Biochemist: A tyrosine sits on one helix of the target, near a methionine and a leucine. What protein is this, and what are we starting from?

Structural biologist: It is a DNA-binding response regulator from Bacillaceae, possibly just one domain, facing a two-helix minibinder of 74 residues. All structures and binding effects here come from computation rather than measurement.

Biochemist: The target sequence is: MGKRILVAEDEVRISHLLKMYLERETYTVELVADGELALKKALSESFDLIILDILMPGRDGFSVLEEVRKTKTTPVIMLSAKGESQDLKRGEELGANEYILKPFSPRDVVTKINALLS

The starting binder, our first parent sequence, is: HRRRRRRRREAEEEFREFDRQILRAMERYEREIERAEEAARRAGRDGSRVRRLRREMRRYLEEAERELRRILRQ

Computed backbone of the complex, before any changes:
């Protein structure tokens, strides 16, 4: 049984590509496209890792991370847009485990996930 | 006779090249969209070029998903 990953990314085509890469590594992947659903699933379901875009409709990724960290230590990788100042520092303060800058290679994302879950 | 091991190595090489091409394409589209957004703001225009570029990027990614499926079935 592969580990379970939540991917919160509002660009559906990117999240579909990520899912295909991750399933090749035998992960089970659930996709969400907005921050409120991301939070709801992260709190109500058990995931081994969460990939979390900072900019999402509804609730932003920092707010999701802050709420998740009240009750969970699940590894979180933040997706950050290039040119956003100080997002890295804020994510570290809120308890993110890793960062990936957009645009990104899906293979690099898989490599970071494998390292966190090894 | 067939060489299944050779075909698997070729598919893996295709996968690695696919990954590099996806990254380059996403970088190019994001730069073009940023430029179009800035130009629309400066000119006070509606951003129809931005919408066209986003549609082109989505179409590219749809084709990329189909190609990735082909590569992974090998």
């Amino acid at each position: 049984m592969g580990k379970r990953i939540l991917v919160a990314e509002d660009e559906v085509r990117i999240s579909h590509l990520l899912k295909m890469y991750l399933e090749r590594e035998t992960y089970t992947v659930e996709l969400v496209a907005d921050g409120e659903l991301a939070l709801k699933k992260a709190l109500s379901e058990s995931f081994d890792l969460i990939i979390l875009d900072i900019l999402m409709p509804g609730r932003d990724g920092f707010s999701v991370l802050e709420e998740v960290r009240k009750t969970k230590t699940t590894p979180v990788i933040m997706l950050s847009a290039k040119g956003e100042s100080q997002d890295l520092k804020r994510g570290e303060e809120l308890g993110a485990n890793e960062y990936i800058l957009k645009p990104f290679s899906p293979r690099d994302v898989v490599t970071k996930i494998n390292a966190l879950l090894s | 006779h067939r060489r299944r091991r050779r075909r698997r190595r070729e598919a893996e090489e295709e996968f690695r090249e696919f990954d590099r091409q996806i990254l380059r394409a996403m970088e190019r589209y994001e730069r073009e969209i940023e430029r179009a957004e800035e130009a629309a703001r400066r000119a006070g225009r509606d951003g129809s070029r931005v919408r066209r570029l986003r549609r082109e990027m989505r179409r590219y990614l749809e084709e990329a998903e189909r190609e990735l499926r082909r590569i992974l079935r090998q």

The first change is R8S, in the binder's first helix, where R8 has no stable target contact. Beneficial, detrimental or neutral?

Structural biologist: Beneficial, by prediction, so S8 enters the parent sequence. It makes no stable contact either. Binder M26 now reaches target I14, but the contacts don't really explain the gain.

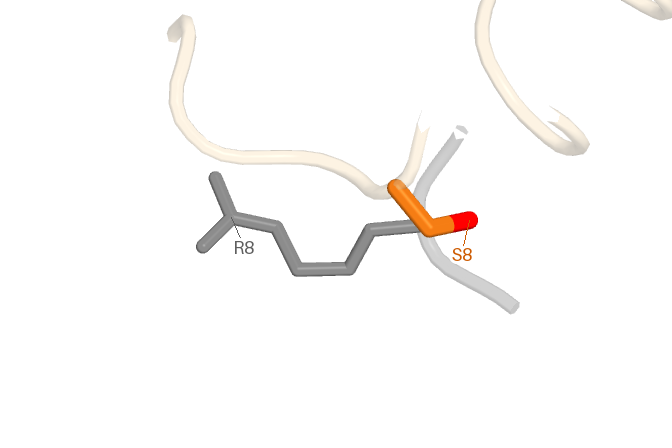
R8S, with no target residue near enough to draw; close-ups show old side chains in gray, new ones in orange and target residues in blue. Throughout, dashed lines are the polar contacts of just the one model drawn; a bond that most other predictions lack is treated as absent in the text.

Biochemist: Next come I22Y, L23I and E30T. I22 grazes target P106, L23 rests on target F104 and S105, and E30 on target P103. How would binding shift?

Structural biologist: It would probably strengthen greatly, and all three carry forward. Y22 lies against target L17 and P106, I23 adds P103 to its predecessor's contacts, and T30 keeps P103. Binder R58 reaches target R13, while M26 loses I14. The larger ring plausibly fills a nonpolar gap between helix and loop, though no change is isolated.

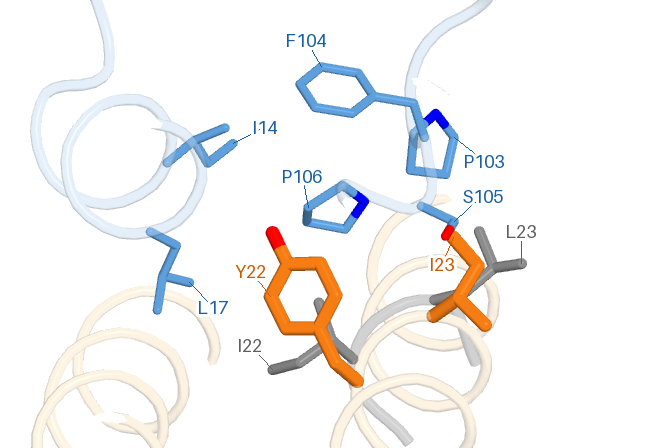
L23I and I22Y with target I14, L17 and P103 through P106.

Biochemist: Take E12N, R58I and L61R. E12 forms a salt bridge with target R24, R58 touches target R13, and L61 touches R13 and I14. Does this raise binding?

Structural biologist: It doesn't; predicted binding falls sharply, and no reliable bound arrangement emerges. Putting a positive charge beside the target's R13 and nonpolar I14 may be costly.

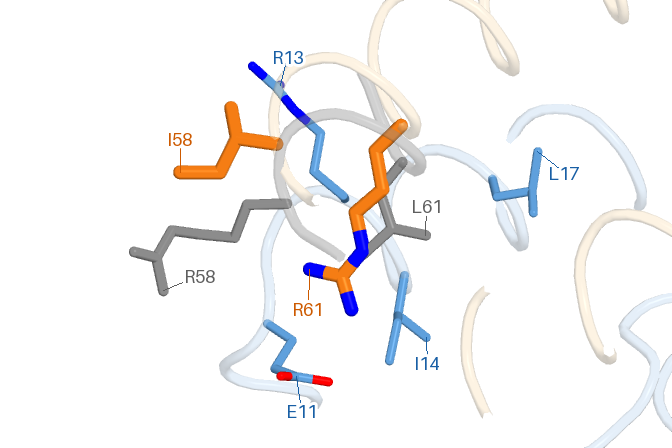
L61R and R58I with target E11, R13, I14 and L17.

Biochemist: Now T30S, L61F and L72V. T30 meets target P103, L61 target R13 and I14, and L72 target M20. Weaker or stronger?

Structural biologist: Much weaker in the prediction, with the binder's placement uncertain. A rigid ring may not fit where leucine does, but the two shortened side chains could also contribute.

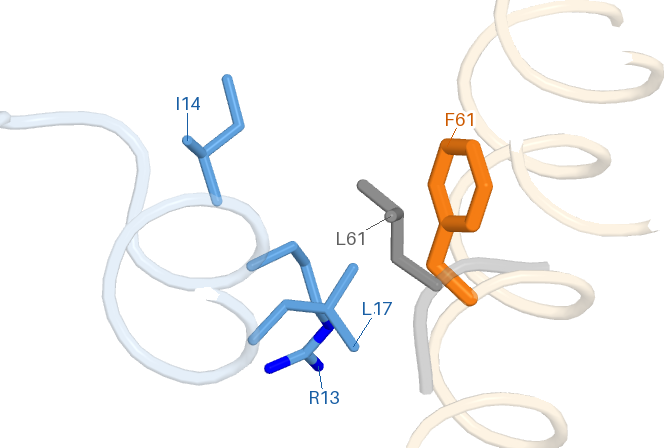
L61F with target R13, I14 and L17.

Biochemist: How would you label F15Y, F18V, E62L and E65R? F15 and F18 lean on the target's tyrosine, Y21, and F15 also on R24. E62 pairs with target R13, and E65 brushes H16, L17 and M20.

Structural biologist: Strongly detrimental, as modelled, with no trustworthy complex. Shrinking F18 may uncover Y21, and losing both acids makes the surface facing R13 more positive.

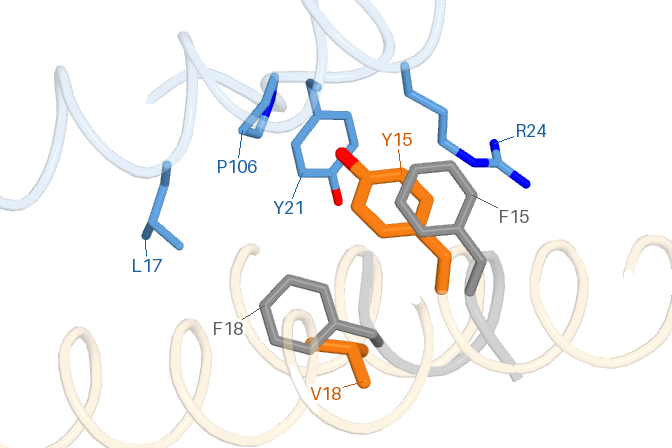
F15Y and F18V, laid onto the earlier design's pose, with target L17, Y21, R24 and P106.

Biochemist: What would R7N, R16Q, F18Y and D19M do to binding? R7 has no lasting contact, R16 lies against the like-charged target R107, and F18 against Y21. D19 hydrogen-bonds to target Y21 and S105 and touches R107.

Structural biologist: It would likely weaken greatly, and the docking becomes uncertain. Methionine cannot reproduce aspartate's hydrogen bonding, which is one possible cause.

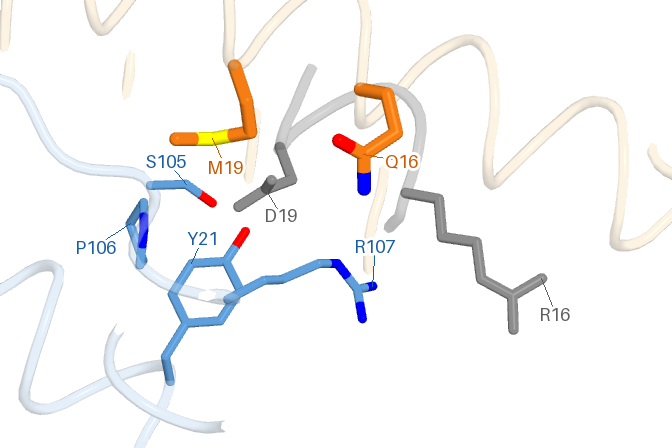
D19M and R16Q with target Y21, S105, P106 and R107.

Biochemist: Does F15M alone raise binding? The phenylalanine covers target Y21 and R24.

Structural biologist: It doesn't; predicted binding is about flat, so the parent sequence stays. M15 covers the same residues, suggesting that an aromatic ring is unnecessary. Binder D19 loses its hydrogen bond to Y21, apparently at little cost.

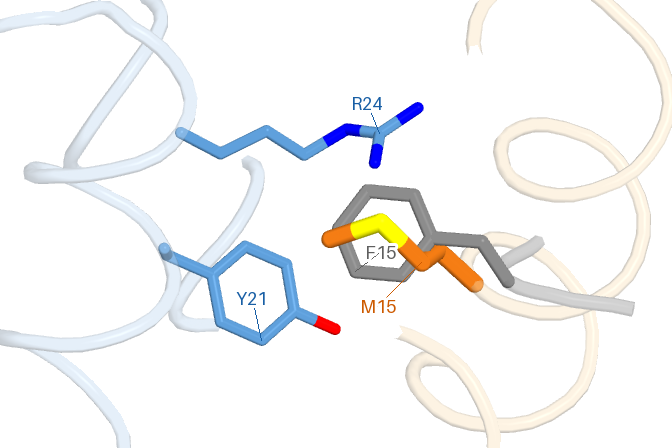
F15M with target Y21 and R24.

Biochemist: Consider I23V, L61F and E62Q. I23 sits on the target's P103 to S105 loop, L61 on R13 and I14, and E62 bridges to R13. Weaker or stronger?

Structural biologist: Far weaker, computationally, with no dependable placement. L61F appears in a second setback, adding to the suspicion that a ring fits poorly there.

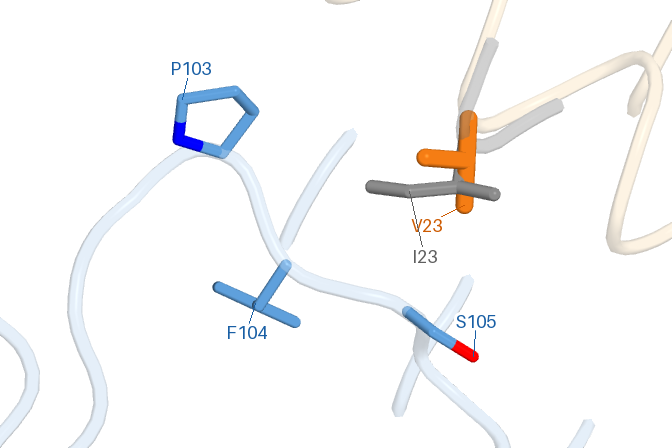
I23V with target P103, F104 and S105.

Biochemist: Choose a label for E12I, R16M and E62D. E12 pairs with target R24, R16 touches target R107, and E62 pairs with target R13.

Structural biologist: Predicted to be roughly neutral, and not kept. I12 and M16 only skim those arginines, while D62 retains the salt bridge. Either the E12 bridge matters little, or relieving repulsion at position 16 offsets its loss.

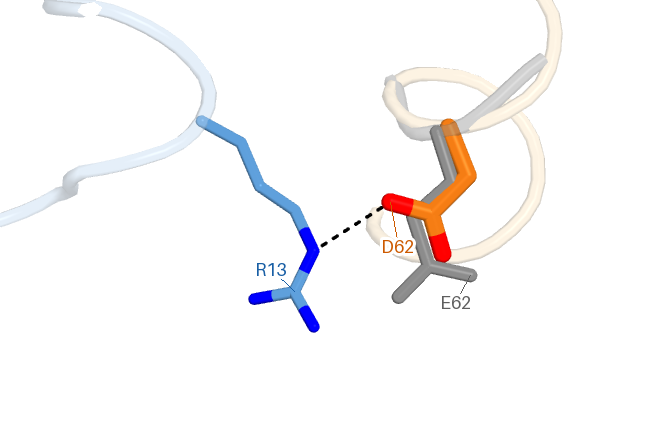
E62D with target R13.

Biochemist: How would binding respond to F15Y, L61I and L68V? F15 contacts target Y21 and R24, L61 contacts R13 and I14, and L68 lies across L17, M20 and Y21.

Structural biologist: It would likely weaken a great deal. Y15 adds target R107 and V68 keeps its neighbours, but I61 loses I14. Binder F18 comes off Y21 and L72 off M20, although E65 settles against M20. I suspect the beta-branched replacements fill the nonpolar surface less well, but Y15 may share the blame.

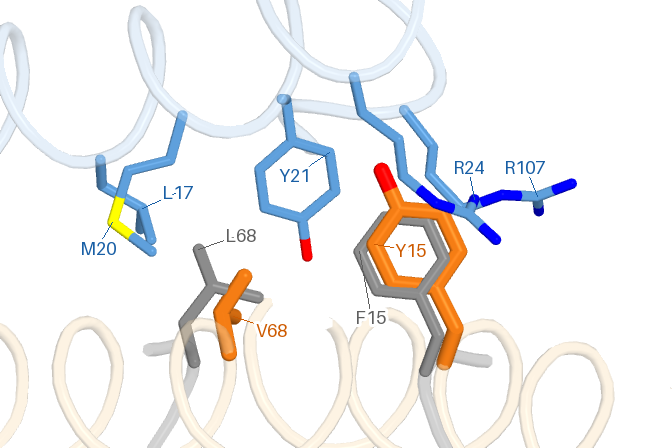
L68V and F15Y with target L17, M20, Y21, R24 and R107.

Biochemist: Do R7W, D19Q, M26V and L68M raise binding? R7 has no regular partner, D19 bonds to target Y21 and S105, M26 grazes I14 and P103, and L68 covers L17, M20 and Y21.

Structural biologist: They don't; they lower predicted binding steeply and leave the complex ill-defined. Glutamine can hydrogen-bond, but it is longer than aspartate and lacks a charge to complement target R107. Altering L68 may also matter.

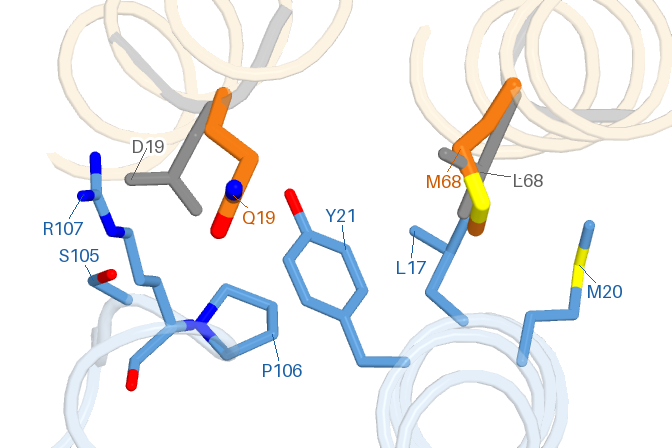
D19Q and L68M, laid onto the earlier design's pose, with target L17, M20, Y21 and S105 through R107.

Biochemist: Weaker or stronger with R7G, E12R, E27V and L72R? R7 lacks a steady contact, E12 pairs with target R24, E27 touches P103, and L72 touches M20.

Structural biologist: Much weaker is the prediction, without a credible docking. Both new arginines would lie near target R24, so repulsion is plausible, and glycine may loosen the helix.

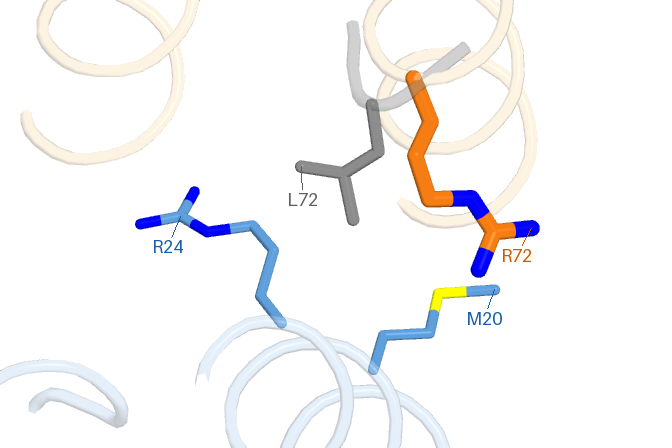
L72R with target M20 and R24.

Biochemist: Which label suits F15E, D19I, I23L and R69L? F15 covers target Y21 and R24, D19 bonds to Y21 and S105, I23 rests on the P103 loop, and R69 on M20.

Structural biologist: Severely detrimental in the model, which cannot place the binder with confidence. The target's Y21 loses both a nonpolar neighbour and a polar partner, a possible explanation.

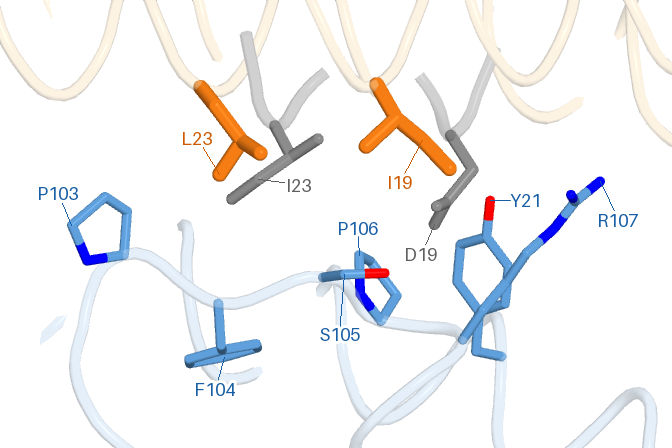
D19I and I23L with target Y21 and P103 through R107.

Biochemist: How would binding shift with I23N, E27F and R69Y? I23 contacts target P103 to S105, E27 contacts P103, and R69 contacts M20.

Structural biologist: It would probably hardly shift, and the parent sequence stands. N23 hydrogen-bonds to target S105, F27 meets P103, and Y69 just brushes M20. Binder E65 gains a hydrogen bond to target H16, while D19 loses its bond to S105 and R16 leaves R107. The gains and losses may cancel.

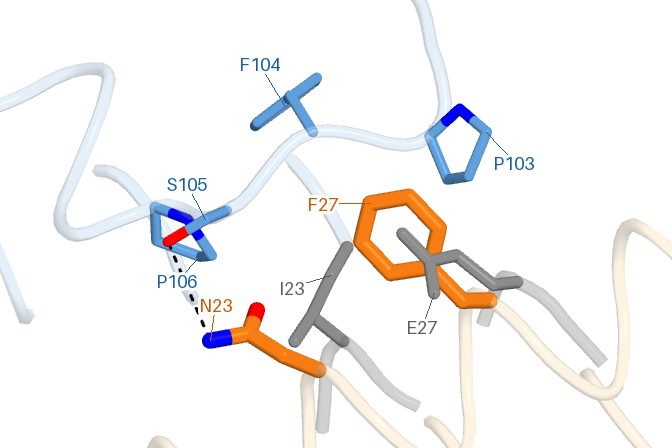
I23N and E27F with target P103 through P106.

Biochemist: Do F15M, M57R, R58E and L72V raise binding? F15 covers target Y21 and R24, M57 has no stable contact, R58 touches R13, and L72 touches M20.

Structural biologist: They do, by prediction, and all four join the parent sequence. R57 forms a salt bridge with target E11, and E58 with R13. Binder E65 also bridges to R13 and hydrogen-bonds to H16. M15 keeps its contacts and adds a backbone hydrogen bond to Y21, while V72 meets R24. Binder D19 loses its Y21 bond and R69 leaves M20. Since F15M alone looks neutral, better charge matching is my likeliest explanation, though it isn't isolated.

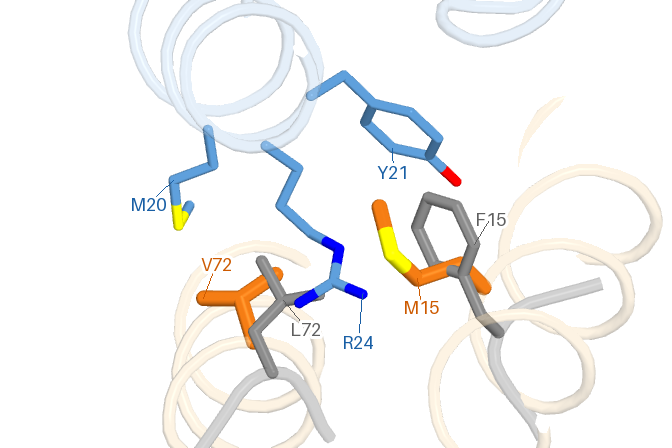
F15M and L72V with target M20, Y21 and R24.

Biochemist: Weaker or stronger with E62R? E62 lies against target R13 and forms a salt bridge with it.

Structural biologist: Neither, as predicted, so E62 stays. R62 still touches R13 despite their like charges. Perhaps binder E58 and E65 already satisfy that arginine.

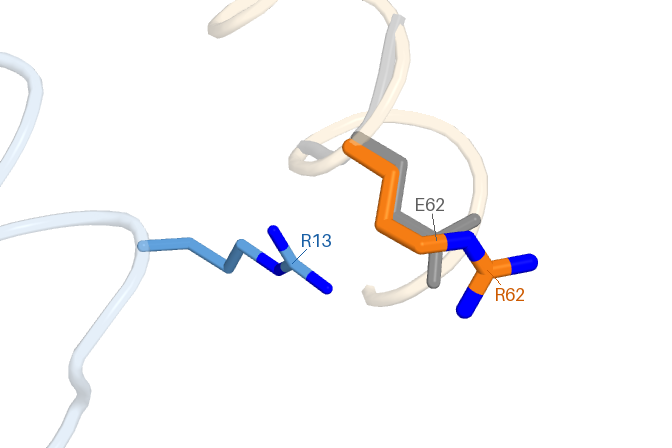
E62R with target R13.

Biochemist: Which design comes out best overall?

Structural biologist: The one from round 15, carrying R8S, F15M, I22Y, L23I, E30T, M57R, R58E and L72V. It has a confidently modelled interface and is predicted to bind far better than the start.

Its sequence is: HRRRRRRSREAEEEMREFDRQYIRAMERYTREIERAEEAARRAGRDGSRVRRLRRERERYLEEAERELRRIVRQ

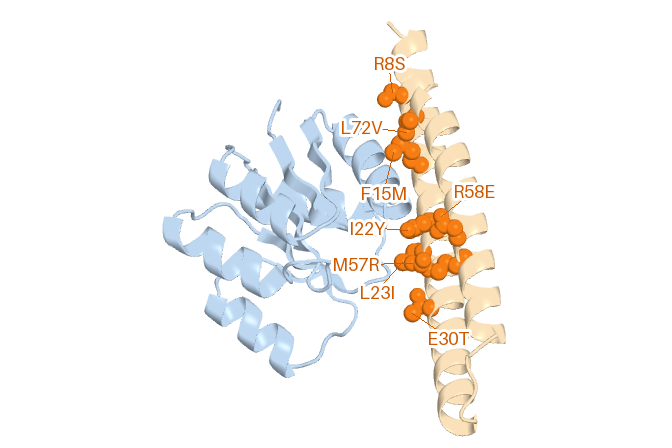
The final complex, with the target pale blue, the binder pale orange and side chains that differ from the start as orange spheres.

Biochemist: So what does this target want from a binder?

Structural biologist: The predictions favor nonpolar cover with matched charges around it. That means binder Y22 against target L17 and P106, leucine at 61 against R13 and I14, and leucine at 68 across L17, M20 and Y21. Around target Y21, they favor phenylalanine at 18, methionine or phenylalanine at 15, and aspartate at 19, beside S105 and R107. Binder I23, M26, E27 and T30 line the P103 loop, where some variation seems tolerated. Acids at 58 and 65 suit target R13, and arginine at 57 suits E11, while position 62 looks permissive in that setting.

Avoid replacing binder F18, D19, L61 or L68, or adding arginines near target R24. Every variant doing so is predicted to bind far worse, although each carries other changes too.